# Antibody substitutions against the molybdopterin synthase sulfur carrier subunit

The target is the molybdopterin synthase sulfur carrier subunit: MTLFVKFFALSRQAAGTRYLEIRLPEDATAALLMEILGERFPKLRSLSPTLKLAVNWEYADPETILRDGDEVAVIPPVAGG

The starting antibody Fv, numbered sequentially along each chain: VH: QVQLVQSGAEVKKPGSSVKVSCKASGGTFRSPVFSWVRQAPGQGLEWMGWIAAKLGLENYAQKFQGRVIITADESSNTAYMELNSLKSEDTAVYYCAKGLRLGGRSPDSPSPLDMAIWGQGTMVTVSS VL: DIVLTQTPLSLPVSLGDQASISCRSSQSHLPRYASRNLHWYLQKPGQSPKLLIYKVSNRFSGVPDRFSGSGSGTDFTLKISRVEAEDLGVYFCSQTPPGDSITFGAGTKLELK

Backbone model:
């Protein structure tokens, strides 16, 4: 299945791109995606273990099952403010 | 029945700042995104940025990066756009906009970035 | 950033004519999914813009059937099968590339001859 991953602020800096189209096995979870992104982008893994995902503009639990065509935002750590 | 109501027109001097408000009322939509677009007299539309405060996300047009600050108060369904270091070329009508619903899983589903609802616009005039 | 080129910039018509407006994106290698984030707006004189077509071909609520959108890749078209007086104004295309920035075309003014 194909996913559309979007990066913002610190996650964009860590990934070095605004956007990634990625293929994953069927029934892949949000947790699996985060692991794969950390492997591909070492700065993203080191940035914070508290990075979160939003799937189609809603926060996703680690066990959330991803589907073909999902838009996934990599939400950066909360900045002080 | 969803409406976006913006604050009134403003006249500003170069070098000052402006803060425009946009209150969403009516209806039960759940779009998390407020977008800001401006239009100089006789010109086209220019996207400035958007905020999704519930998700801690924001995005700004590169042209405005460092000059624009977009914020939102989720409890009052109100967004704000502050533009600093005003110049005469910032004279424009400033619009806020929202989509009507959360994104779907289909490629053809409406998106929060589909600016379905627009405010009435706020004229900001920058003159010496 | 992408650039959207609308043609023509001015389109004089008679009521009842068919009208066709083009929007071309500068970005040729967008994924098919992302290229579908192309929208059309109408701004009538003295009014805020209104959404007409979202995601290439989907009419927004209340938009008459005489409006249709089509296209793929970098080339997109808005058609009006029979122009009515209420259709006069400026038409803008917009595109949301990956990373969720937003770009507008320069606009096409639909006006009477």
């Amino acid at each position: 299945m194909t996913l559309f991953v979007k990066f913002f602020a610190l996650s964009r800096q860590a990934a070095g791109t605004r956007y990634l189209e990625i293929r994953l096995p069927e029934d892949a979870t949000a947790a699996l995606l985060m692991e794969i992104l950390g492997e591909r982008f070492p700065k993203l893994r080191s940035l914070s273990p508290t990075l979160k995902l939003a799937v189609n503009w809603e926060y996703a639990d680690p066990e959330t099952i991803l589907r073909d065509g999902d838009e996934v935002a990599v939400i950066p750590p909360v900045a002080g403010g | 029945q969803v409406q976006l109501v913006q604050s009134g027109a403003e006249v500003k001097k170069p070098g000052s700042s402006v803060k425009v408000s946009c209150k969403a009322s009516g209806g039960t939509f759940r779009s998390p995104v407020f977008s800001w677009v401006r239009q100089a007299p006789g010109q086209g539309l220019e996207w400035m940025g958007w905020i999704a405060a519930k998700l801690g996300l924001e995005n700004y047009a590169q042209k405005f990066q460092g000059r624009v600050i977009i914020t939102a108060d989720e409890s009052s369904n109100t967004a704000y756009m502050e533009l600093n270091s005003l110049k005469s070329e910032d004279t424009a009508v400033y619009y806020c906009a929202k989509g009507l619903r959360l994104g779907g899983r289909s490629p053809d589903s409406p998106s929060p970035l589909d600016m379905a609802i627009w405010g009435q616009g706020t004229m900001v005039t920058v003159s010496s | 950033d992408i650039v959207l080129t609308q043609t023509p910039l001015s389109l004089p018509v008679s009521l009842g004519d068919q009208a066709s407006i083009s929007c071309r994106s500068s970005q040729s290698h967008l994924p098919r999914y992302a290229s579908r984030n192309l929208h059309w707006y109408l701004q009538k004189p003295g009014q805020s813009p209104k959404l007409l077509i979202y995601k290439v071909s989907n009419r927004f609520s209340g938009v008459p059937d005489r409006f249709s959108g089509s296209g793929s890749g970098t080339d997109f078209t808005l058609k009006i099968s029979r122009v009515e007086a209420e259709d006069l104004g400026v038409y803008f295309c917009s595109q949301t590339p990956p990373g969720d920035s937003i770009t507008f075309g320069a606009g096409t003014k639909l006006e009477l001859k």

All structures and binding changes here are computer predictions, not laboratory measurements.

## Heavy L55->I + heavy L102->Y

Heavy L55, in CDR-H2, rests against target A54, W57 and Y59, while heavy L102, in CDR-H3, meets target E58. Do these substitutions weaken or strengthen predicted binding?

Neither; it's steady, and the starting sequence remains the working design. Isoleucine keeps leucine's partners, as suits a similar hydrophobe, and tyrosine hydrogen-bonds to target N56 without evident benefit.

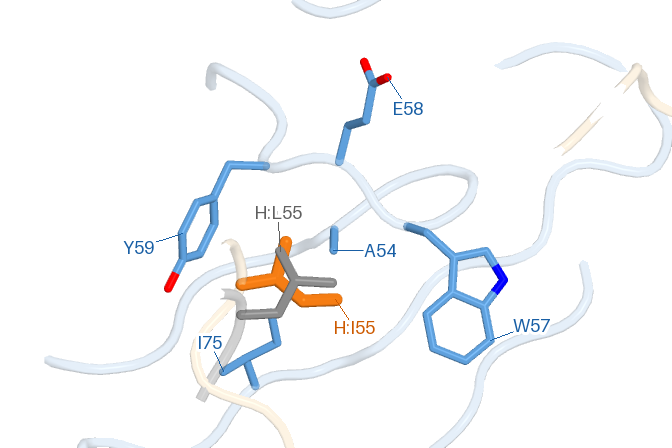
Heavy L55->I beside target A54, W57 and Y59, with the old side chain gray, the new one orange and target residues blue. Throughout, dashed lines are the polar contacts of just the one model drawn; the discussion ignores those that don't recur across predictions.

## Heavy P32->Y + heavy L57->W + heavy R105->S

Heavy P32, in CDR-H1, touches target W57, heavy L57 covers target F8 and I75, and heavy R105 forms a salt bridge with target D70. Is the predicted effect on affinity positive, negative, or null?

Strongly negative, so the set is dropped. The complex cannot be modelled reliably, leaving no contacts to interpret. Crowding by the larger aromatics is only a guess.

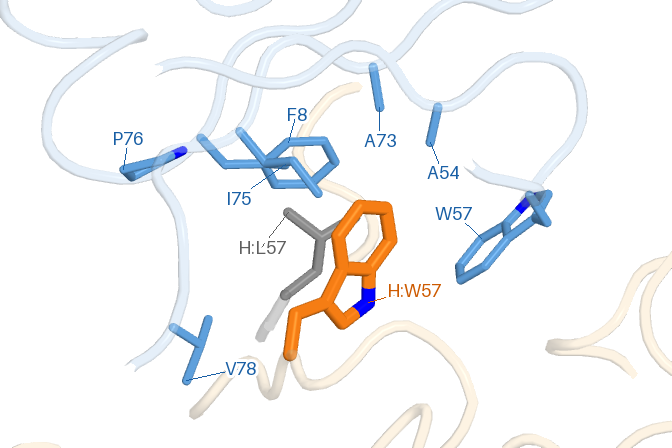
Heavy L57->W near target F8, W57 and I75.

## Heavy G104->Q + light G99->E

Heavy G104 only grazes target N56, and light G99, in CDR-L3, brushes target R12 and R18. What does replacing both glycines do to predicted affinity?

It raises it, and this becomes the working design. Glutamine finds no lasting partner and glutamate hardly reaches target R18, but heavy R101 gains a salt bridge to target E58. The benefit may be indirect, through a change in loop shape.

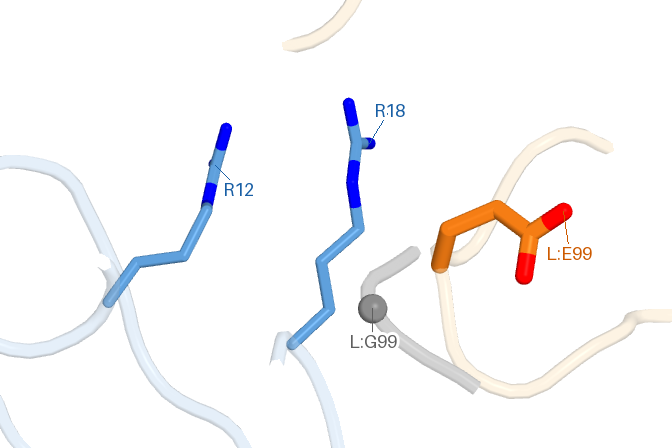
Light G99->E near target R12 and R18.

## Heavy L113->A + light H29->V + light T96->R

Heavy L113, in CDR-H3, lies against target W57. Light H29, in CDR-L1, and light T96, in CDR-L3, make no consistent contact. Do these substitutions compromise predicted binding?

They don't; they strengthen it, and all join the working design. The antibody shifts on the target. Alanine still touches W57, valine and neighboring light L30 meet target Y19, and arginine bridges to target E71 despite the positive K6 nearby. Light R36 also pairs with target D68. Added hydrophobic and charge pairing plausibly help, though no substitution can take sole credit.

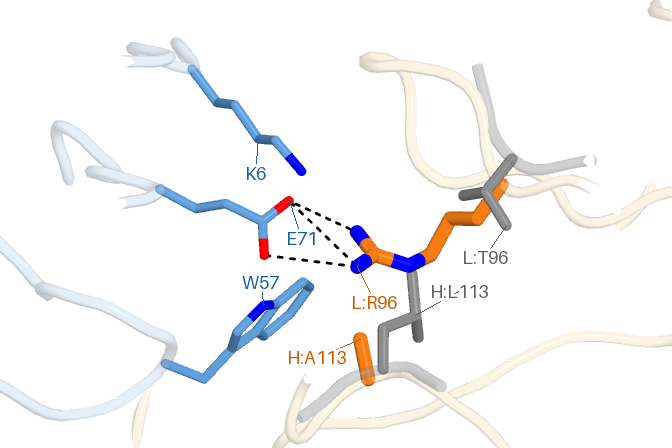
Light T96->R and heavy L113->A with target K6, W57 and E71.

## Heavy A52->N + heavy L57->Y + light R32->Q

Heavy A52 touches target W57, and heavy L57 touches target F8. Light R32 lies on target F4, hydrogen-bonds to T2 and forms a salt bridge with D68. Is the modelled binding weaker or stronger?

Weaker, so the working design stays. Asparagine bonds to the W57 backbone and tyrosine still meets F8, but glutamine retains only F4. Losing arginine's charge and reach is one likely cost.

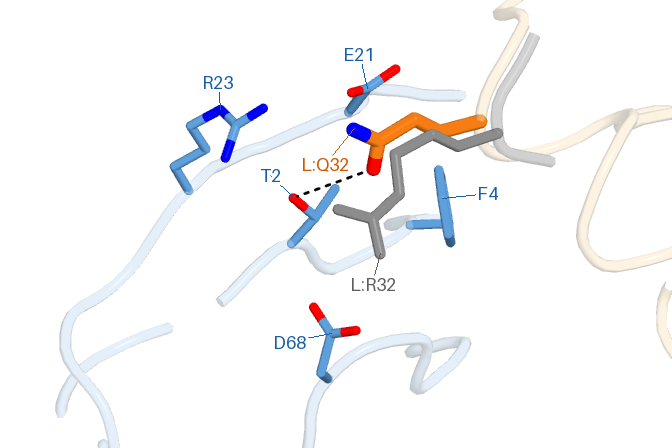
Light R32->Q near target T2, F4 and D68.

## Heavy L55->F + heavy G103->D + light Y33->D

Heavy L55 now sits among target A54, W57, Y59 and I75, while heavy G103 has no regular partner. Light Y33 lies against target F4 and hydrogen-bonds to K6 and E71. What is the predicted verdict?

Detrimental, and the set is discarded. Phenylalanine keeps leucine's contacts and heavy D103 stays unengaged. Light D33 loses tyrosine's hydrogen bonds, and the bridge from light R36 to target D68 disappears. A short acid probably fits poorly near the acidic E71.

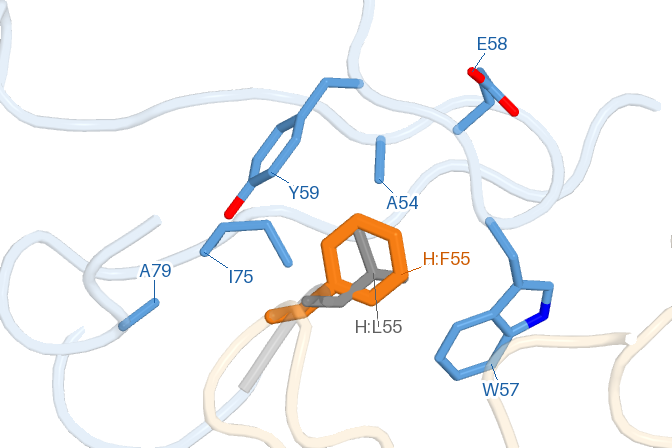
Heavy L55->F among target A54, W57, Y59 and I75.

## Heavy L55->Y + heavy A113->F + light Q27->L

Heavy L55 and A113 both touch target W57, while light Q27 makes no lasting contact. Do these substitutions weaken or strengthen predicted binding?

Neither, and they are not kept. Tyrosine bonds to the W57 backbone and phenylalanine meets the same residue, but heavy V33, W50 and A52 lose touch with it. Light L27 remains unengaged. The larger rings seem to trade existing contacts for new ones.

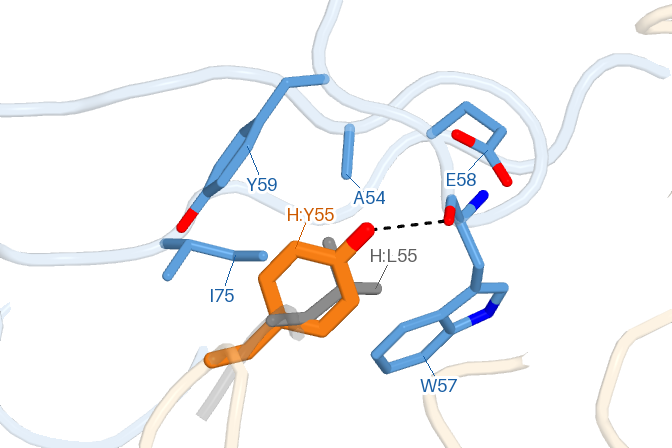
Heavy L55->Y beside target W57, Y59 and I75.

## Heavy L55->Q + heavy L57->F + light Y33->H

The heavy-chain leucines cover the target's hydrophobic patch around W57 and F8, and light Y33 bonds to target K6 and E71. Is the predicted effect positive, negative, or null?

Strongly negative; the working design stands. Glutamine bonds to the W57 backbone but gives up A54 and I75, phenylalanine touches F8 and I75, and histidine loses the bond to E71. Poorer hydrophobic cover and the missing tyrosine hydroxyl may both contribute.

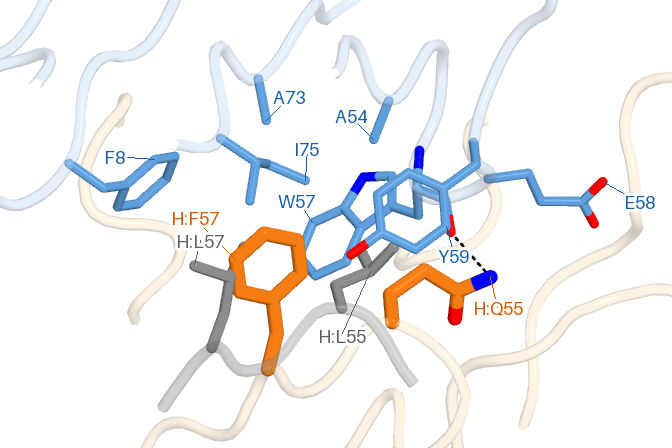
Heavy L55->Q and heavy L57->F near target F8, A54, W57 and I75.

## Light R96->E + light E99->G

Light R96 pairs with target E71, close to K6, and light E99 rests on target R18. What do these substitutions do to predicted affinity?

They lower it and are dropped. The antibody shifts, glutamate merely skims K6, and light Y33 loses its bond to E71. Glycine's backbone bonds to target R12 and R18 apparently fail to make up for the lost salt bridge.

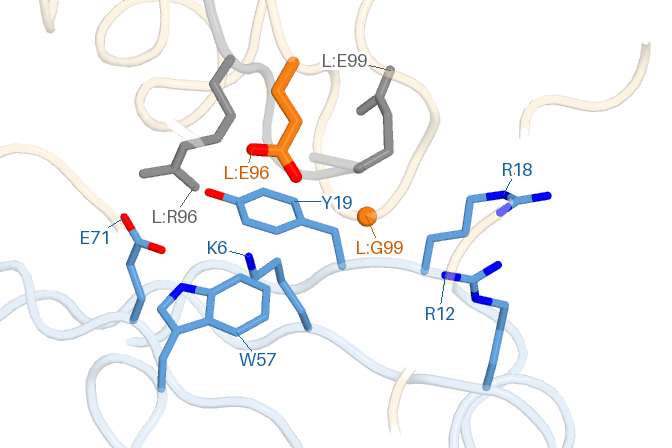
Light E99->G and light R96->E near target K6, R12, R18 and E71.

## Heavy Q104->G + heavy P107->S

In the working design, heavy Q104 makes a backbone hydrogen bond with target R67, which heavy P107 just brushes. Do these substitutions compromise predicted binding?

No, it is intact, and the working design is unchanged. Glycine only grazes R67 and serine has no stable partner, so this contact looks dispensable. That hints that light E99 mattered more in the earlier glycine replacements, without proving it.

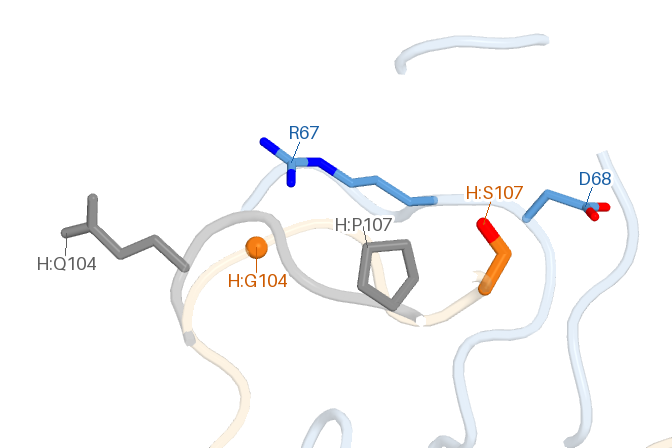
Heavy Q104->G and heavy P107->S near target R67 and D68.

## Light R96->T + light E99->G

These substitutions restore the starting residues where light R96 meets target E71 and light E99 meets target R18. Is the modelled binding weaker or stronger?

Weaker, so arginine and glutamate stay. Neither replacement holds a contact. The salt bridge to E71 again looks useful, but both steps that remove it also remove light E99, so their contributions cannot be separated.

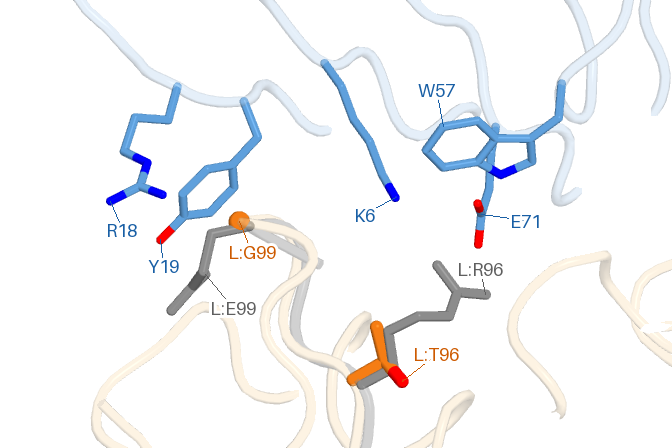
Light E99->G and light R96->T near target K6, R18 and E71.

## Heavy P107->D + light D100->V

Heavy P107 lightly touches target R67. Light D100, in CDR-L3, contacts target W57 and forms a salt bridge with K6, though it sits near the like-charged E71. What is the predicted verdict?

Detrimental, and the pair is set aside. Heavy D107 finds no partner. Valine still touches K6 and W57 but cannot pair with lysine's charge, which suggests that the salt bridge outweighs any repulsion from E71.

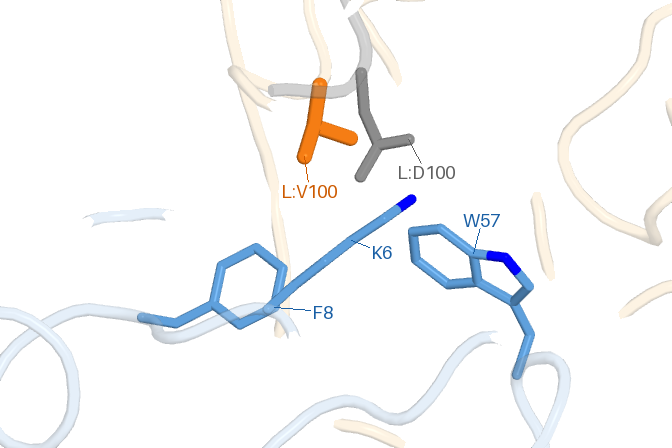
Light D100->V beside target K6, F8 and W57.

## Heavy P32->R + heavy L57->P + light L30->Y

Heavy P32 contacts target W57, heavy L57 contacts target F8, and light L30 contacts target Y19. Do these substitutions weaken or strengthen predicted binding?

They weaken it and are not carried forward. Arginine trades W57 for a salt bridge with E58, proline touches F8 and I75, and tyrosine stays on Y19. Elsewhere, light R36 loses target D68 and light D100 loses target W57. Proline may distort CDR-H2, but the cause is unclear.

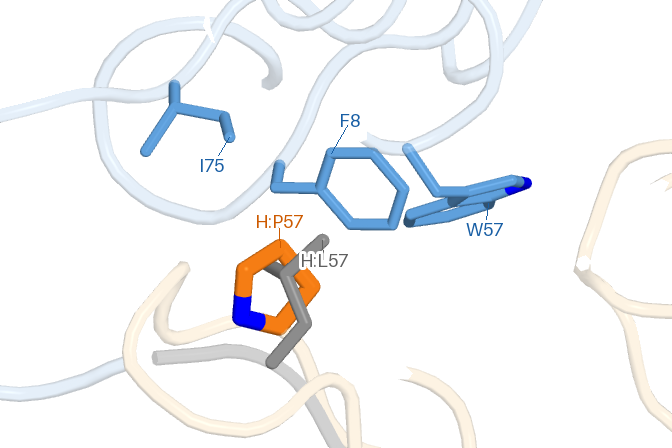
Heavy L57->P near target F8, W57 and I75.

## Heavy P32->F + heavy R101->K + heavy G103->N

Heavy P32 sits against target W57, heavy R101 pairs with target E58, and heavy G103 is unengaged. Is the predicted effect positive, negative, or null?

Null, leaving the working design as it is. Lysine preserves the charge and the salt bridge, while phenylalanine and asparagine make no dependable contact. The proline's touch on W57 appears expendable.

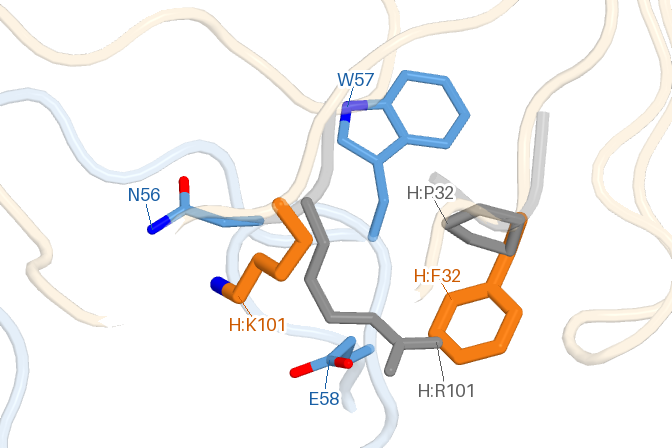
Heavy R101->K and heavy P32->F near target N56, W57 and E58.

## Heavy L55->R + heavy R105->L

Heavy L55 nestles among target A54, W57, Y59 and I75, while heavy R105 now only skims target R67. What do these substitutions do to predicted affinity?

They lower it sharply and are dropped. Arginine bridges to target E58 but leaves A54 and W57, and heavy A52 also loses W57. The new leucine touches E58. A salt bridge is probably a poor exchange for hydrophobic cover here.

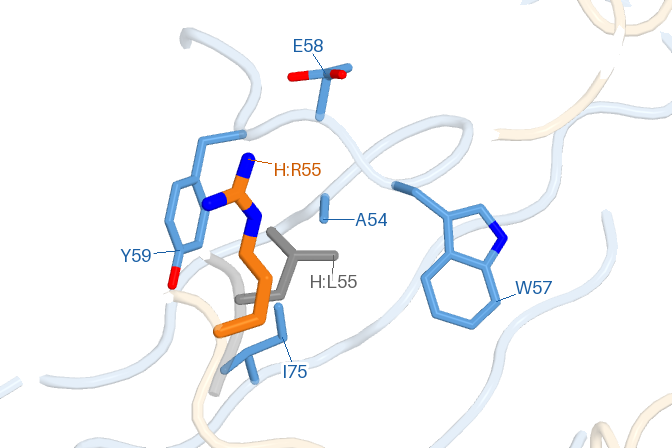
Heavy L55->R near target A54, W57, E58 and Y59.

## Light R32->K + light E99->D + light D100->G

Light R32 engages target T2, F4 and D68, light E99 touches target R18, and light D100 meets target K6 and W57. Do these substitutions compromise predicted binding?

Yes, they do, so the working design stays. Lysine exchanges arginine's contacts for a backbone bond with target E21, the shorter aspartate scarcely reaches R18, and glycine loses both partners. Side-chain shape and reach seem to matter alongside charge.

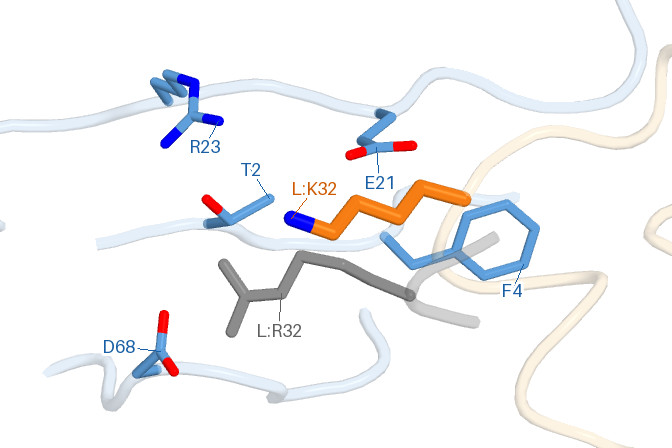
Light R32->K near target T2, F4, E21 and D68.

## Heavy L57->Y + heavy S111->G + light D100->N

Heavy L57 lies on target F8, heavy S111 hydrogen-bonds to target E71, and light D100 pairs with target K6. Is the modelled binding weaker or stronger?

Weaker, and the set is discarded. Tyrosine adds contact with target W57 as heavy A52 and A113 lose it, and glycine cannot keep serine's bond. Asparagine offers K6 only a neutral hydrogen bond, consistent with a preference for negative charge there.

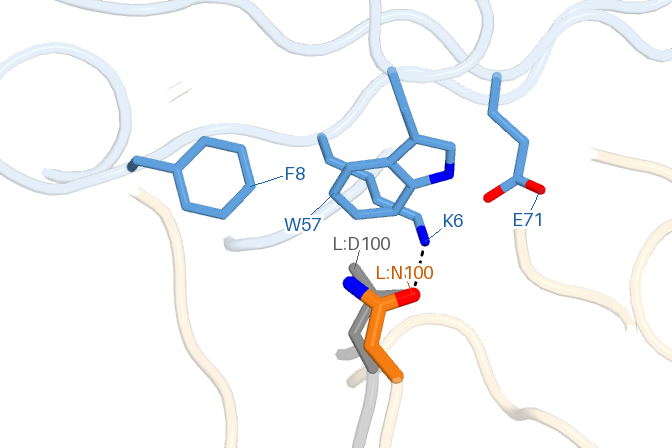
Light D100->N beside target K6, W57 and E71.

## Heavy R101->Q + heavy R105->A

Heavy R101 forms a salt bridge with target E58, and heavy R105 brushes target R67. What is the predicted verdict?

Neutral, so the working design is retained. Glutamine hardly touches E58, alanine meets target N56, and heavy S111 loses its bond to target E71. Neither that bond nor the E58 bridge appears essential.

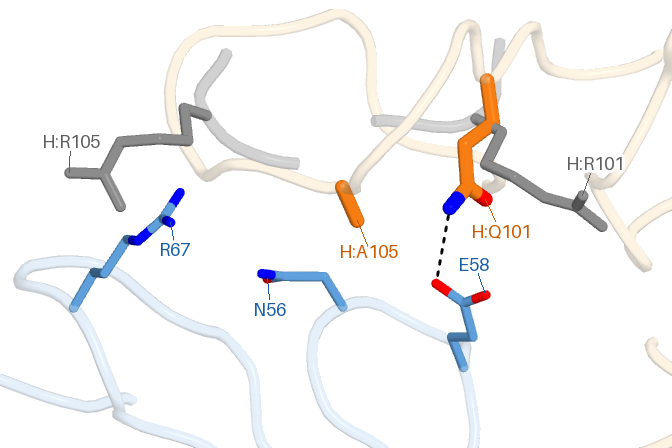
Heavy R101->Q and heavy R105->A near target N56, E58 and R67.

## What this target wants from a binder

The best design carries heavy G104->Q + heavy L113->A + light H29->V + light T96->R + light G99->E. It is predicted to bind better than the start, with moderate confidence in the modelled interface.

Its sequence is: VH: QVQLVQSGAEVKKPGSSVKVSCKASGGTFRSPVFSWVRQAPGQGLEWMGWIAAKLGLENYAQKFQGRVIITADESSNTAYMELNSLKSEDTAVYYCAKGLRLGQRSPDSPSPADMAIWGQGTMVTVSS VL: DIVLTQTPLSLPVSLGDQASISCRSSQSVLPRYASRNLHWYLQKPGQSPKLLIYKVSNRFSGVPDRFSGSGSGTDFTLKISRVEAEDLGVYFCSQRPPEDSITFGAGTKLELK

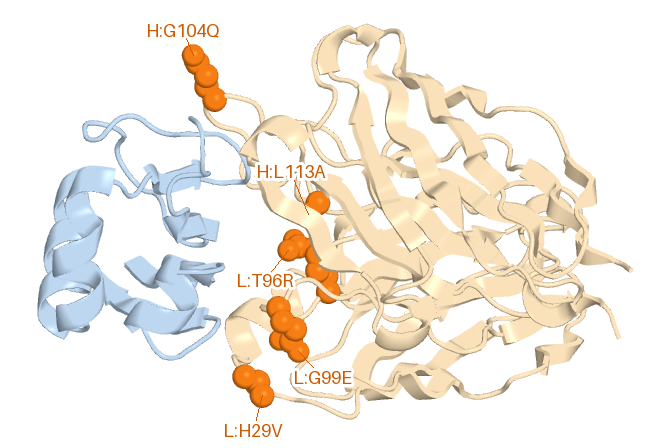
The final complex, with the target pale blue, the binder pale orange and side chains that differ from the start as orange spheres.

Every step combines substitutions, so preferences at single positions are inferences. The predictions favor hydrophobic cover around target W57, supplied by heavy V33, W50, A52, L55, P112 and A113. Heavy position 55 suits leucine and tolerates isoleucine or tyrosine, while heavy 113 accepts small or large hydrophobes. Leucine is favored at heavy 57, against target F8, since every design replacing it fares worse.

On the light chain, the predictions favor arginines at 32 and 36 for target D68, tyrosine at 33 for F4, K6 and E71, and aspartate at 100 for K6. They also favor light R96 and E99 together, facing target E71 and R18, with hydrophobic light V29 and L30 against target Y19.

The changes to avoid, by these predictions, are glutamine or arginine at heavy 55, aromatics or proline at heavy 57, and loss of the light chain's salt bridges or Y33 hydrogen bonds. Heavy positions 101 to 107 are more forgiving, and an added salt bridge to target E58 is no substitute for covering W57.